Client: The target is the four-helix bundle copper-binding protein from Priestia, and the binder is an antibody Fv, with each chain numbered sequentially.

Target sequence: MTKQECLKALRQCLAACNTCYTECLKEKDINHMRECIKTDRQCAMIVSLTMKTIELEGSFVKETCELCAMVCDQCAKECEKHDPPHCKECAQACKVCAAACRELVA

Starting design, heavy and light variable domains: VH: EVQLLESGGGLEQPGGSLRLSCVVSGFTVSDRAMNWVRQAPGKGLEWVAIIKAGSDNTYHADSVKGRFTISRDDSKNTLFLQMNNLRAEDTAVYYCTTHPYWSDDTGMAFWGQGTLVTVSS VL: DIVMTQSPLSLPVSPGEPASISCRSTQSLLKYGTDLLDWYLQKPGQSPQLLIYLNWLRLSGVPDRFSGSGSGTYFTLKISRVEAEDFGVYYCVQGLQSPRTFGQGTKLEIK

Modelled complex:
């Protein structure tokens, strides 16, 4: 796993989380989507942090990637519960991102 | 450290039975999807069966369905393949395999050394 | 069942040269933006080893001279510069549905 390959997965995951967040807010039954919305927001924040840490070659890249992988796992698990395509696509993007982060720092 | 150790292979007659074991260390056998994959002498790889993580959901290849049964025993941390009504075409090296804990049944990253099953009259 | 067809079945190559192995599936392996395809190497006398999963994700410890690409029904494994430890039989495997199915293998051998 190269830095550039992992960054690509992180960018795709960030985009998927932001899209899922936005589309879930448009759902007729927003109460059904509350946990998905919250998890999308948290995931986007940590993914963004992880991208910056990798780009800076900063301290704690390993720990940050490990946290990112855990947060992406949580987001994927929550998004899988829901039928809309943006939830399924976000779940899959988060799974790929979690795997990429783990392979980068393993 | 993940380790997978197969045993129970040997010589058997057509119509006979064998039970393969795969002793697991480094994780609890029910926490990950577990597979059996076989390779006939001089041939390619063939997936045989899978048992899903956290459940008793199993799937078997058509070539072994009704004859082979994948199972596990958490108290022994062991995966099993019960092989009944053996045929000559079941002759192969049988591998126990699994995935990283974060994988969703993709990427068989861990393989045992294999155990040889020979079926001949 | 999804049939996986590899090409070529035998690939003679000199060390230091590039190699390319292709894999075709009878149906798309794409699931929600991700192709569910793995690549394995089996060296002589050894168990198979995973190289790449999810089409492009290199397993930790696999050199970056290995790369996976493609999408849908056509996939390629590339080795930018073949080294002595790379010789053996390469398999692609679909992960979309049960039963999981392997390609027939590509033997990478010294020219």
């Amino acid at each position: 796993m190269t830095k550039q390959e992992c960054l690509k997965a992180l960018r795709q995951c960030l985009a998927a989380c932001n899209t899922c967040y936005t589309e879930c807010l448009k759902e007729k039954d927003i109460n059904h989507m509350r946990e998905c919305i919250k998890t999308d927001r948290q995931c986007a924040m940590i993914v963004s942090l992880t991208m910056k840490t990798i780009e800076l070659e900063g301290s704690f890249v390993k720990e940050t990637c490990e946290l990112c992988a855990m947060v992406c796992d949580q987001c994927a698990k929550e998004c899988e519960k829901h039928d809309p395509p943006h939830c399924k696509e976000c779940a899959q993007a988060c799974k790929v991102c979690a795997a990429a982060c783990r392979e980068l720092v393993a | 450290e993940v380790q997978l150790l197969e045993s129970g292979g040997g010589l058997e007659q057509p119509g006979g039975s064998l039970r393969l074991s795969c002793v697991v260390s480094g994780f609890t056998v029910s926490d990950r999807a577990m597979n059996w994959v076989r390779q006939a002498p001089g041939k390619g790889l063939e997936w045989v069966a899978i048992i899903k993580a956290g459940s008793d959901n199993t799937y078997h290849a058509d070539s072994v369905k009704g004859r082979f049964t994948i199972s596990r025993d958490d108290s022994k941390n062991t995966l099993f393949l019960q092989m009944n009504n053996l045929r000559a075409e079941d002759t192969a090296v049988y591998y126990c395999t699994t995935h990283p804990y974060w994988s969703d049944d993709t990427g068989m990253a861990f393989w045992g050394q294999g155990t040889l099953v020979t079926v001949s009259s | 069942d999804i049939v996986m067809t590899q090409s070529p079945l035998s690939l003679p190559v000199s060390p230091g040269e590039p190699a390319s192995i292709s894999c075709r599936s009878t149906q798309s392996l794409l699931k929600y933006g991700t192709d569910l395809l793995d690549w394995y190497l089996q060296k002589p006398g050894q168990s198979p080893q995973l190289l790449i999963y999810l089409n492009w994700l290199r397993l930790s410890g696999v050199p970056d001279r290995f790369s996976g690409s493609g999408s849908g029904t056509y996939f390629t494994l590339k080795i930018s510069r073949v080294e002595a430890e790379d010789f053996g039989v390469y398999y692609c495997v679909q992960g979309l549905q049960s039963p999981r199915t392997f390609g027939q293998g590509t033997k990478l051998e010294i020219k």

All structures and binding effects discussed here are computed, presumably reasonable guesses from a structure prediction model rather than measurements.

Client: The first design changes light-chain CDR-L2 three times: L54V, W56F and S60L. How does it compare with the starting design?

Consultant: It is a far poorer predicted binder, so the starting design remains the incumbent. There, light-chain W56 packs against target M1, E5, A9 and V96, L54 lightly touches V96, and the backbone of S60 hydrogen-bonds to E103. The model finds no trustworthy placement for the edited design, so its new contacts can't be read. Phenylalanine is smaller than tryptophan and may fill the W56 site less well, but the three edits can't be separated.

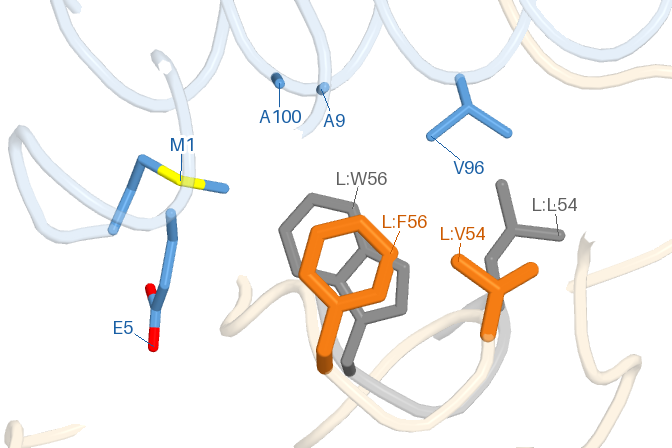
Light-chain W56F and L54V near target M1, E5, A9, V96 and A100, with old side chains gray, new ones orange and target residues blue. Throughout, dashed lines are the polar contacts of just the one model drawn; a bond that most other predictions lack is treated as absent in the text.

Client: Next, heavy-chain Y101H in CDR-H3, with light-chain T34R in CDR-L1 and R58Y in CDR-L2?

Consultant: The calculation strongly disfavors this set, and the incumbent stands. Before the edits, light-chain T34 hydrogen-bonds to target Q92 and packs on Q92 and V96, R58 forms a salt bridge with E5, and heavy-chain Y101 only grazes R102. Tyrosine can't replace arginine's positive charge opposite E5, which may be part of the loss. The predicted pose is too uncertain to say more.

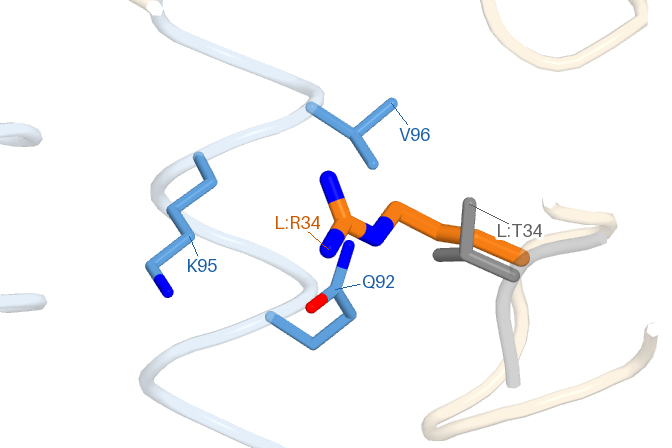
Light-chain T34R laid onto the earlier pose, with target Q92, K95 and V96.

Client: What about heavy-chain Y101N with light-chain L54R and L57Y, both in CDR-L2?

Consultant: Computed binding goes down by a large margin; nothing carries forward. Light-chain L57 starts out packed on target M1, A99 and A100, while L54 brushes V96. L54R puts a charge beside that nonpolar valine, a plausible cost. With no reliable pose and three edits together, the blame can't be assigned.

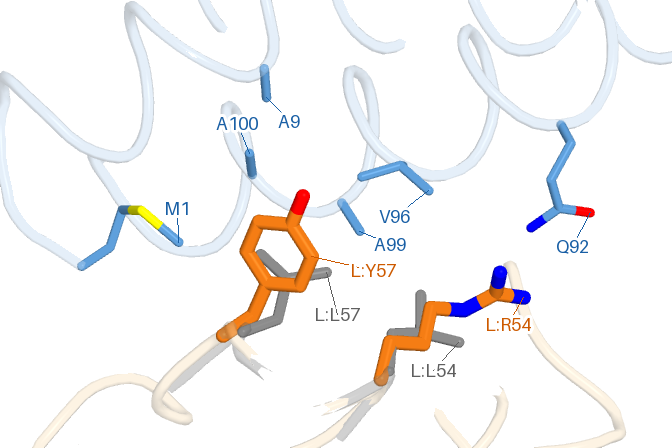
Light-chain L57Y and L54R laid onto the earlier pose, near target M1, A9, Q92, V96, A99 and A100.

Client: Then light-chain L57I, alone?

Consultant: This design is a better predicted binder and becomes the incumbent. Light-chain I57 keeps its packing on target M1, gives up A99 and A100, and gains E103. Elsewhere, heavy-chain W102 moves from A99 and R102 to A76, K77 and K95, and heavy-chain D104 no longer sits near E80, which carries the same charge. Easing that repulsion may help. Leucine and isoleucine are so alike in size and polarity that the swap itself explains little.

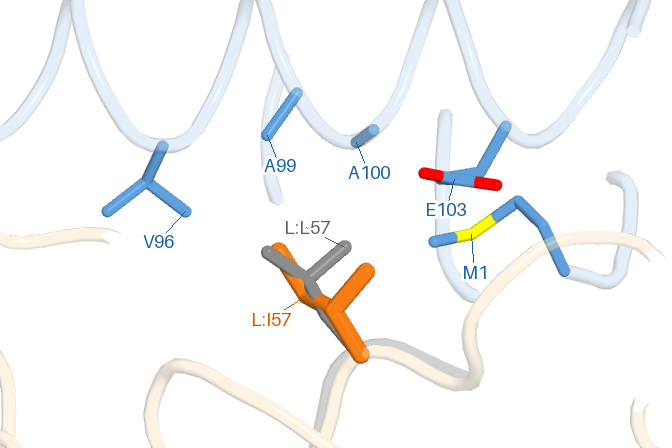
Light-chain L57I with target M1, V96, A99, A100 and E103.

Client: On that incumbent, light-chain Y32R in CDR-L1 and L59A in CDR-L2?

Consultant: The pair scores far below the incumbent and is dropped. Light-chain Y32 packs on target K88, E89 and Q92, whereas L59 makes only slight contact with E103. Arginine gives up the aromatic ring and brings a positive charge towards K88, so repulsion is a reasonable suspicion. The model doesn't settle on a pose that could confirm it, and L59A may contribute.

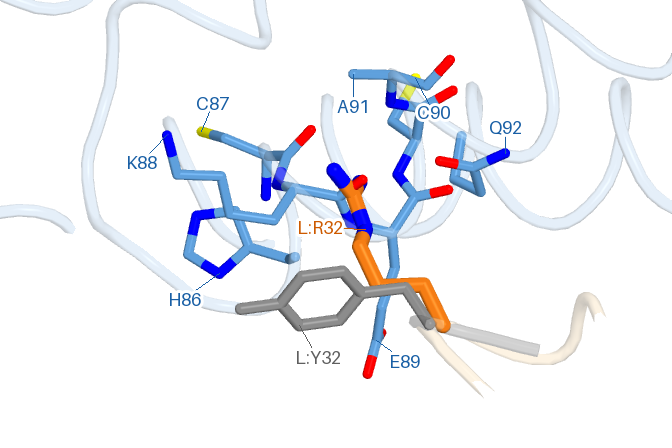
Light-chain Y32R laid onto the earlier pose, near target H86, C87, K88, E89, C90, A91 and Q92.

Client: And light-chain Y32Q with I57W and R58F?

Consultant: Again the prediction is much poorer, and the incumbent holds. Light-chain Y32 has the same packing as before, I57 packs on target M1 and E103, and R58 sits loosely near M1, E5 and E103. Glutamine lacks tyrosine's aromatic ring, and that may weaken the Y32 site. Tryptophan at 57 is also much bulkier than isoleucine, but no edit is tested alone and the new contacts are unresolved.

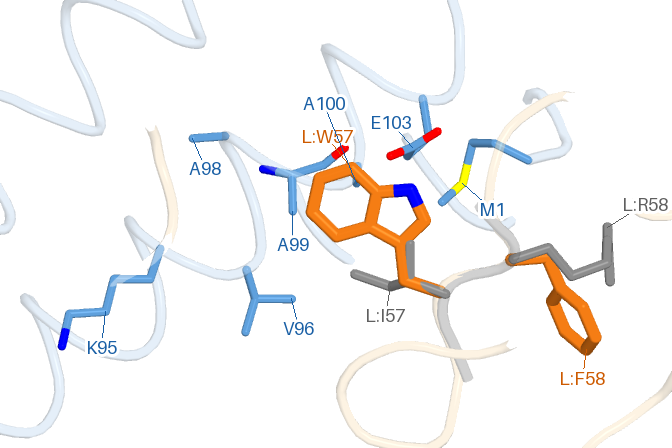
Light-chain I57W and R58F laid onto the earlier pose, near target M1, K95, V96, A98, A99, A100 and E103.

Client: Now two neighbours in heavy-chain CDR-H3, P100R and Y101W?

Consultant: The calculation favors this pair, which becomes the incumbent. Heavy-chain P100 has no lasting target contact, while R100 forms a salt bridge with target E103. At 101, tyrosine packs on R102 and tryptophan packs on both A99 and R102. The neighbouring W102 also gains a hydrogen bond to D73. The new pairing of opposite charges probably helps, though the edits are not tested apart.

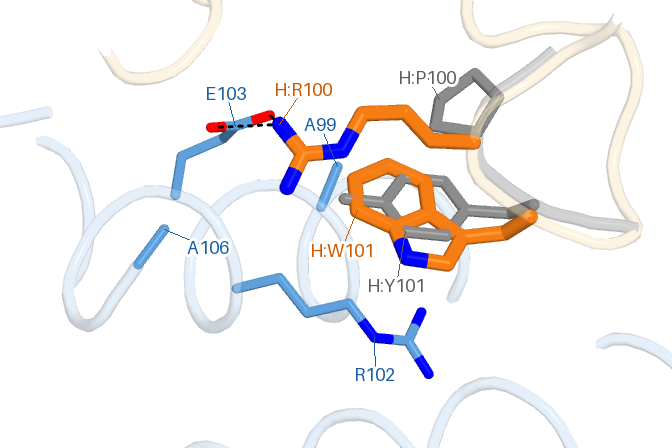
Heavy-chain Y101W and P100R with target A99, R102, E103 and A106.

Client: With those in place, light-chain T34R, Y53F and R58K?

Consultant: This combination is expected to hurt binding badly, so the incumbent is unchanged. Light-chain T34 packs on target Q92 and V96, and framework residue Y53 packs on A99 and E103 and hydrogen-bonds to E103. Phenylalanine lacks tyrosine's hydroxyl, so losing that hydrogen bond is one likely cost. R58K preserves the positive charge, yet the set still fails to give a dependable pose.

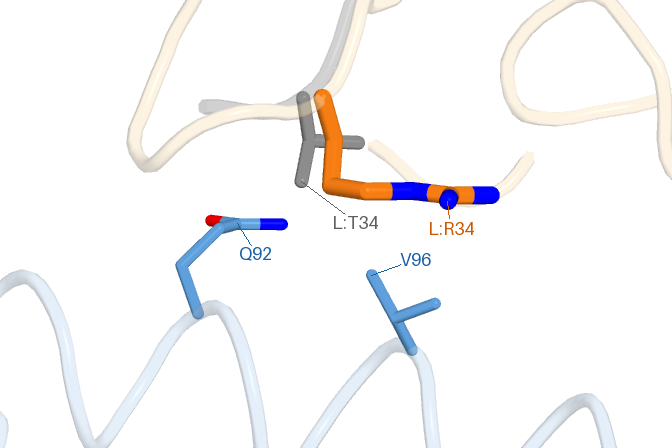
Light-chain T34R laid onto the earlier pose, with target Q92 and V96.

Client: Light-chain R58E, L59A and S60E, all in CDR-L2?

Consultant: A far poorer predicted binder, and not kept. In the incumbent, light-chain R58 hovers near target M1, T2, E5 and E103, L59 touches E103 lightly, and S60 hydrogen-bonds to E103 through its backbone and in a further contact. Two new glutamates would face E5 and E103, so like-charge repulsion is the natural inference. No confident structure shows how each one behaves.

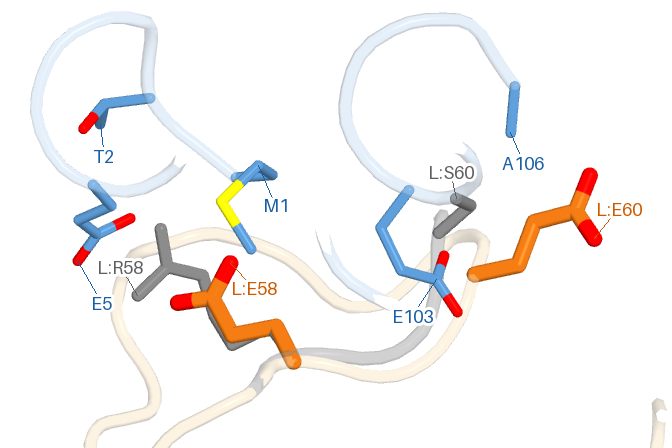
Light-chain S60E and R58E laid onto the earlier pose, near target M1, T2, E5, E103 and A106.

Client: How about light-chain L36S in CDR-L1, framework Y53R, and W56T in CDR-L2?

Consultant: Computed binding drops sharply and the incumbent stays. Light-chain W56 packs on target M1 and E5, Y53 has its packing and hydrogen bond at A99 and E103, and L36 makes only marginal contact with Q92. Threonine is far smaller than tryptophan and not aromatic, so lost packing at 56 is a fair guess. The uncertain pose leaves the shares of Y53R and L36S open.

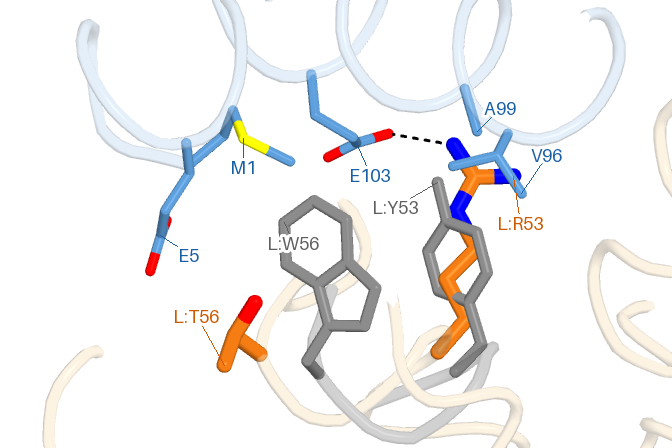
Light-chain Y53R and W56T with target M1, E5, V96, A99 and E103.

Client: Heavy-chain W101Q and D105H in CDR-H3, with light-chain I57Y?

Consultant: This design scores far below the incumbent, which is retained. Heavy-chain W101 packs on target A99 and R102, D105 makes a salt bridge with K95, and light-chain I57 packs on M1 and E103. Histidine doesn't supply aspartate's negative charge, so the pairing with K95 is probably lost. The model offers no firm contacts to test that.

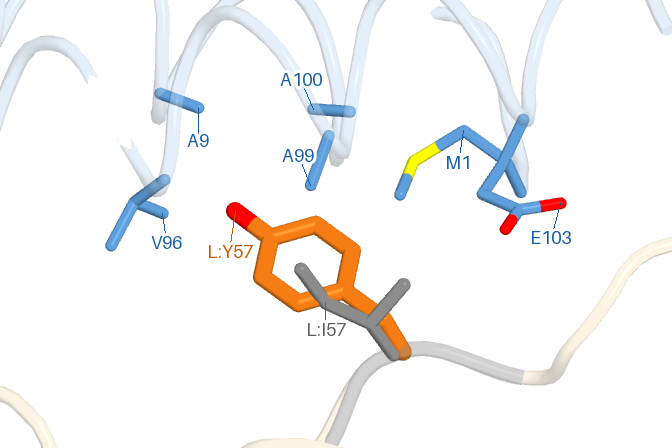
Light-chain I57Y laid onto the earlier pose, near target M1, A9, V96, A99, A100 and E103.

Client: Heavy-chain S103R in CDR-H3, with light-chain Y32G and T34K in CDR-L1?

Consultant: It is heavily disfavored by the calculation and goes no further. Heavy-chain S103 packs on target K95, light-chain Y32 on K88, E89 and Q92, and T34 on Q92 and V96. Glycine has no side chain to replace tyrosine's packing, a likely loss. S103R and T34K may matter too, but the pose is unresolved.

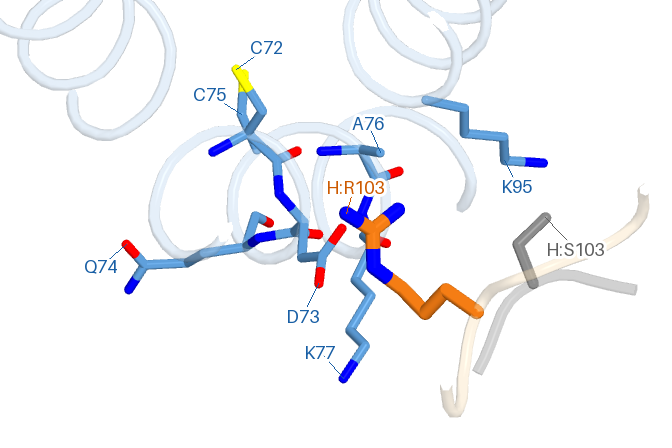
Heavy-chain S103R laid onto the earlier pose, near target C72, D73, Q74, C75, A76, K77 and K95.

Client: Light-chain L36A and Y53S?

Consultant: This one is a poorer predicted binder, though not drastically so, and the incumbent remains. Neither light-chain A36 nor S53 keeps a steady target contact, so Y53's packing on A99 and E103 and its hydrogen bond to E103 disappear. W56 gains packing on V96, while L54 loses V96 and I57 loses M1. Serine's small side chain probably can't cover what tyrosine covers.

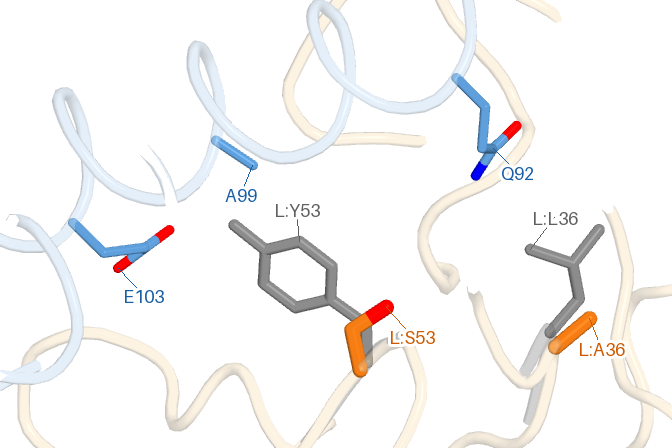
Light-chain Y53S and L36A with target Q92, A99 and E103.

Client: Light-chain G95S in CDR-L3?

Consultant: Computed binding is essentially level, so the edit isn't adopted. Light-chain residue 95 has no steady target contact as glycine or as serine, which fits the flat result.

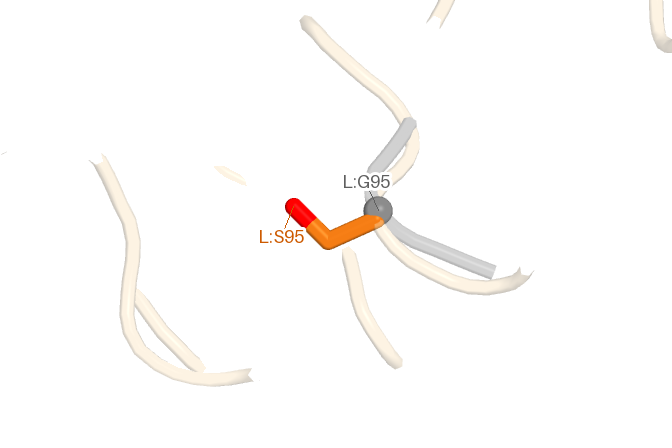
Light-chain G95S, with no target residue close enough to be drawn.

Client: Heavy-chain W101D in CDR-H3, with light-chain L29V and L30K in CDR-L1?

Consultant: It scores above the incumbent and replaces it. Heavy-chain W101 packs on target A99 and R102; D101 instead forms a salt bridge with R102, although it also lies near like-charged D73. Light-chain 29 and 30 have no steady target contact before or after. Nearby, unedited light-chain K31 gains a salt bridge with E80 and packing on Q92, and heavy-chain D105 gains a hydrogen bond to Q92. The added charge pairs may explain the gain, but not which edit brings it.

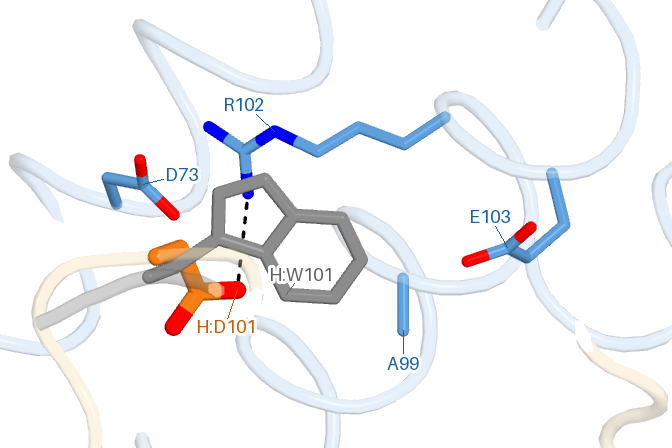
Heavy-chain W101D with target D73, A99, R102 and E103.

Client: Then light-chain K31L, Y32W and Y53K?

Consultant: Expected binding falls a long way, and the incumbent stays. Light-chain W32 keeps tyrosine's packing on target K88, E89 and Q92 and adds P85. However, L31 loses the salt bridge with E80, and K53 barely reaches A99, without Y53's hydrogen bond to E103. Heavy-chain W102 also loses A76 and K95. Losing K31's charge is a plausible part of the drop.

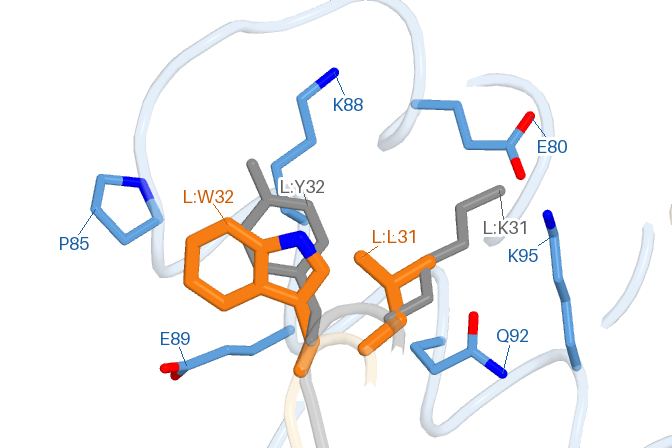
Light-chain Y32W and K31L with target E80, P85, K88, E89, Q92 and K95.

Client: And light-chain I57V?

Consultant: The calculation sees practically no difference, so I57 stays. Light-chain V57 packs on target A99 instead of M1 and E103, while W56 picks up V96. Valine is another compact nonpolar side chain, which may be why the change is tolerated.

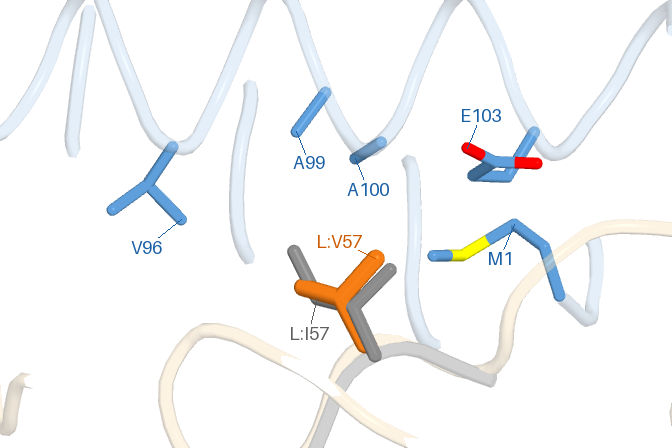
Light-chain I57V with target M1, V96, A99, A100 and E103.

Client: So which design finishes as the best?

Consultant: The one carrying heavy-chain P100R and Y101D with light-chain L29V, L30K and L57I. It is a far better predicted binder than the starting design.

Final design, heavy and light variable domains: VH: EVQLLESGGGLEQPGGSLRLSCVVSGFTVSDRAMNWVRQAPGKGLEWVAIIKAGSDNTYHADSVKGRFTISRDDSKNTLFLQMNNLRAEDTAVYYCTTHRDWSDDTGMAFWGQGTLVTVSS VL: DIVMTQSPLSLPVSPGEPASISCRSTQSVKKYGTDLLDWYLQKPGQSPQLLIYLNWIRLSGVPDRFSGSGSGTYFTLKISRVEAEDFGVYYCVQGLQSPRTFGQGTKLEIK

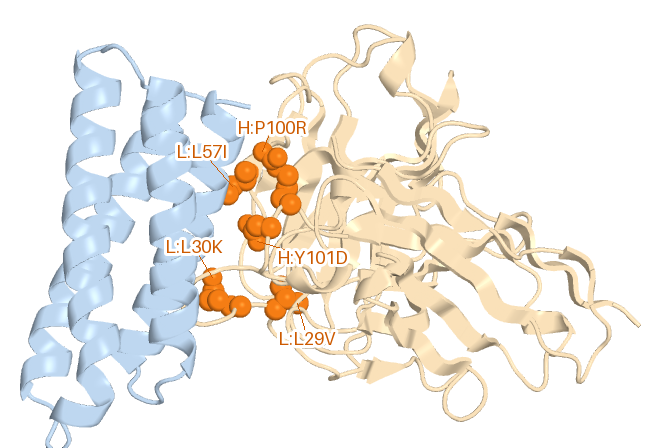
The whole final complex, with the target pale blue, the binder pale orange and the side chains that differ from the start as orange spheres.

Client: What does this target want from a binder?

Consultant: The predictions favor charges matched to its helices. In heavy-chain CDR-H3, that means a positive residue at 100 for target E103, a negative one at 101 for R102, and a negative one at 105 for K95. W102 adds broad packing around D73, A76, K77 and K95. In the light chain, K31 pairs with E80 and R58 with E5.

The light chain also supplies packing. The predictions favor aromatic Y32 over K88, E89 and Q92, Y53 beside A99 and E103, and W56 against M1 and E5. Position 57 suits a compact aliphatic: isoleucine beats leucine when tested alone, and valine matches isoleucine. Small T34 packs on V96, and the backbone of S60 hydrogen-bonds to E103.

What to avoid is less certain, because nearly every losing design combines edits. The predictions give reason for caution about arginine or lysine at light-chain 34, aromatic residues at 57, replacements for Y53 or W56, and glutamate at 58 or 60, near the target's own acids. Even R58K appears only in a losing set, so charge alone may not be enough there.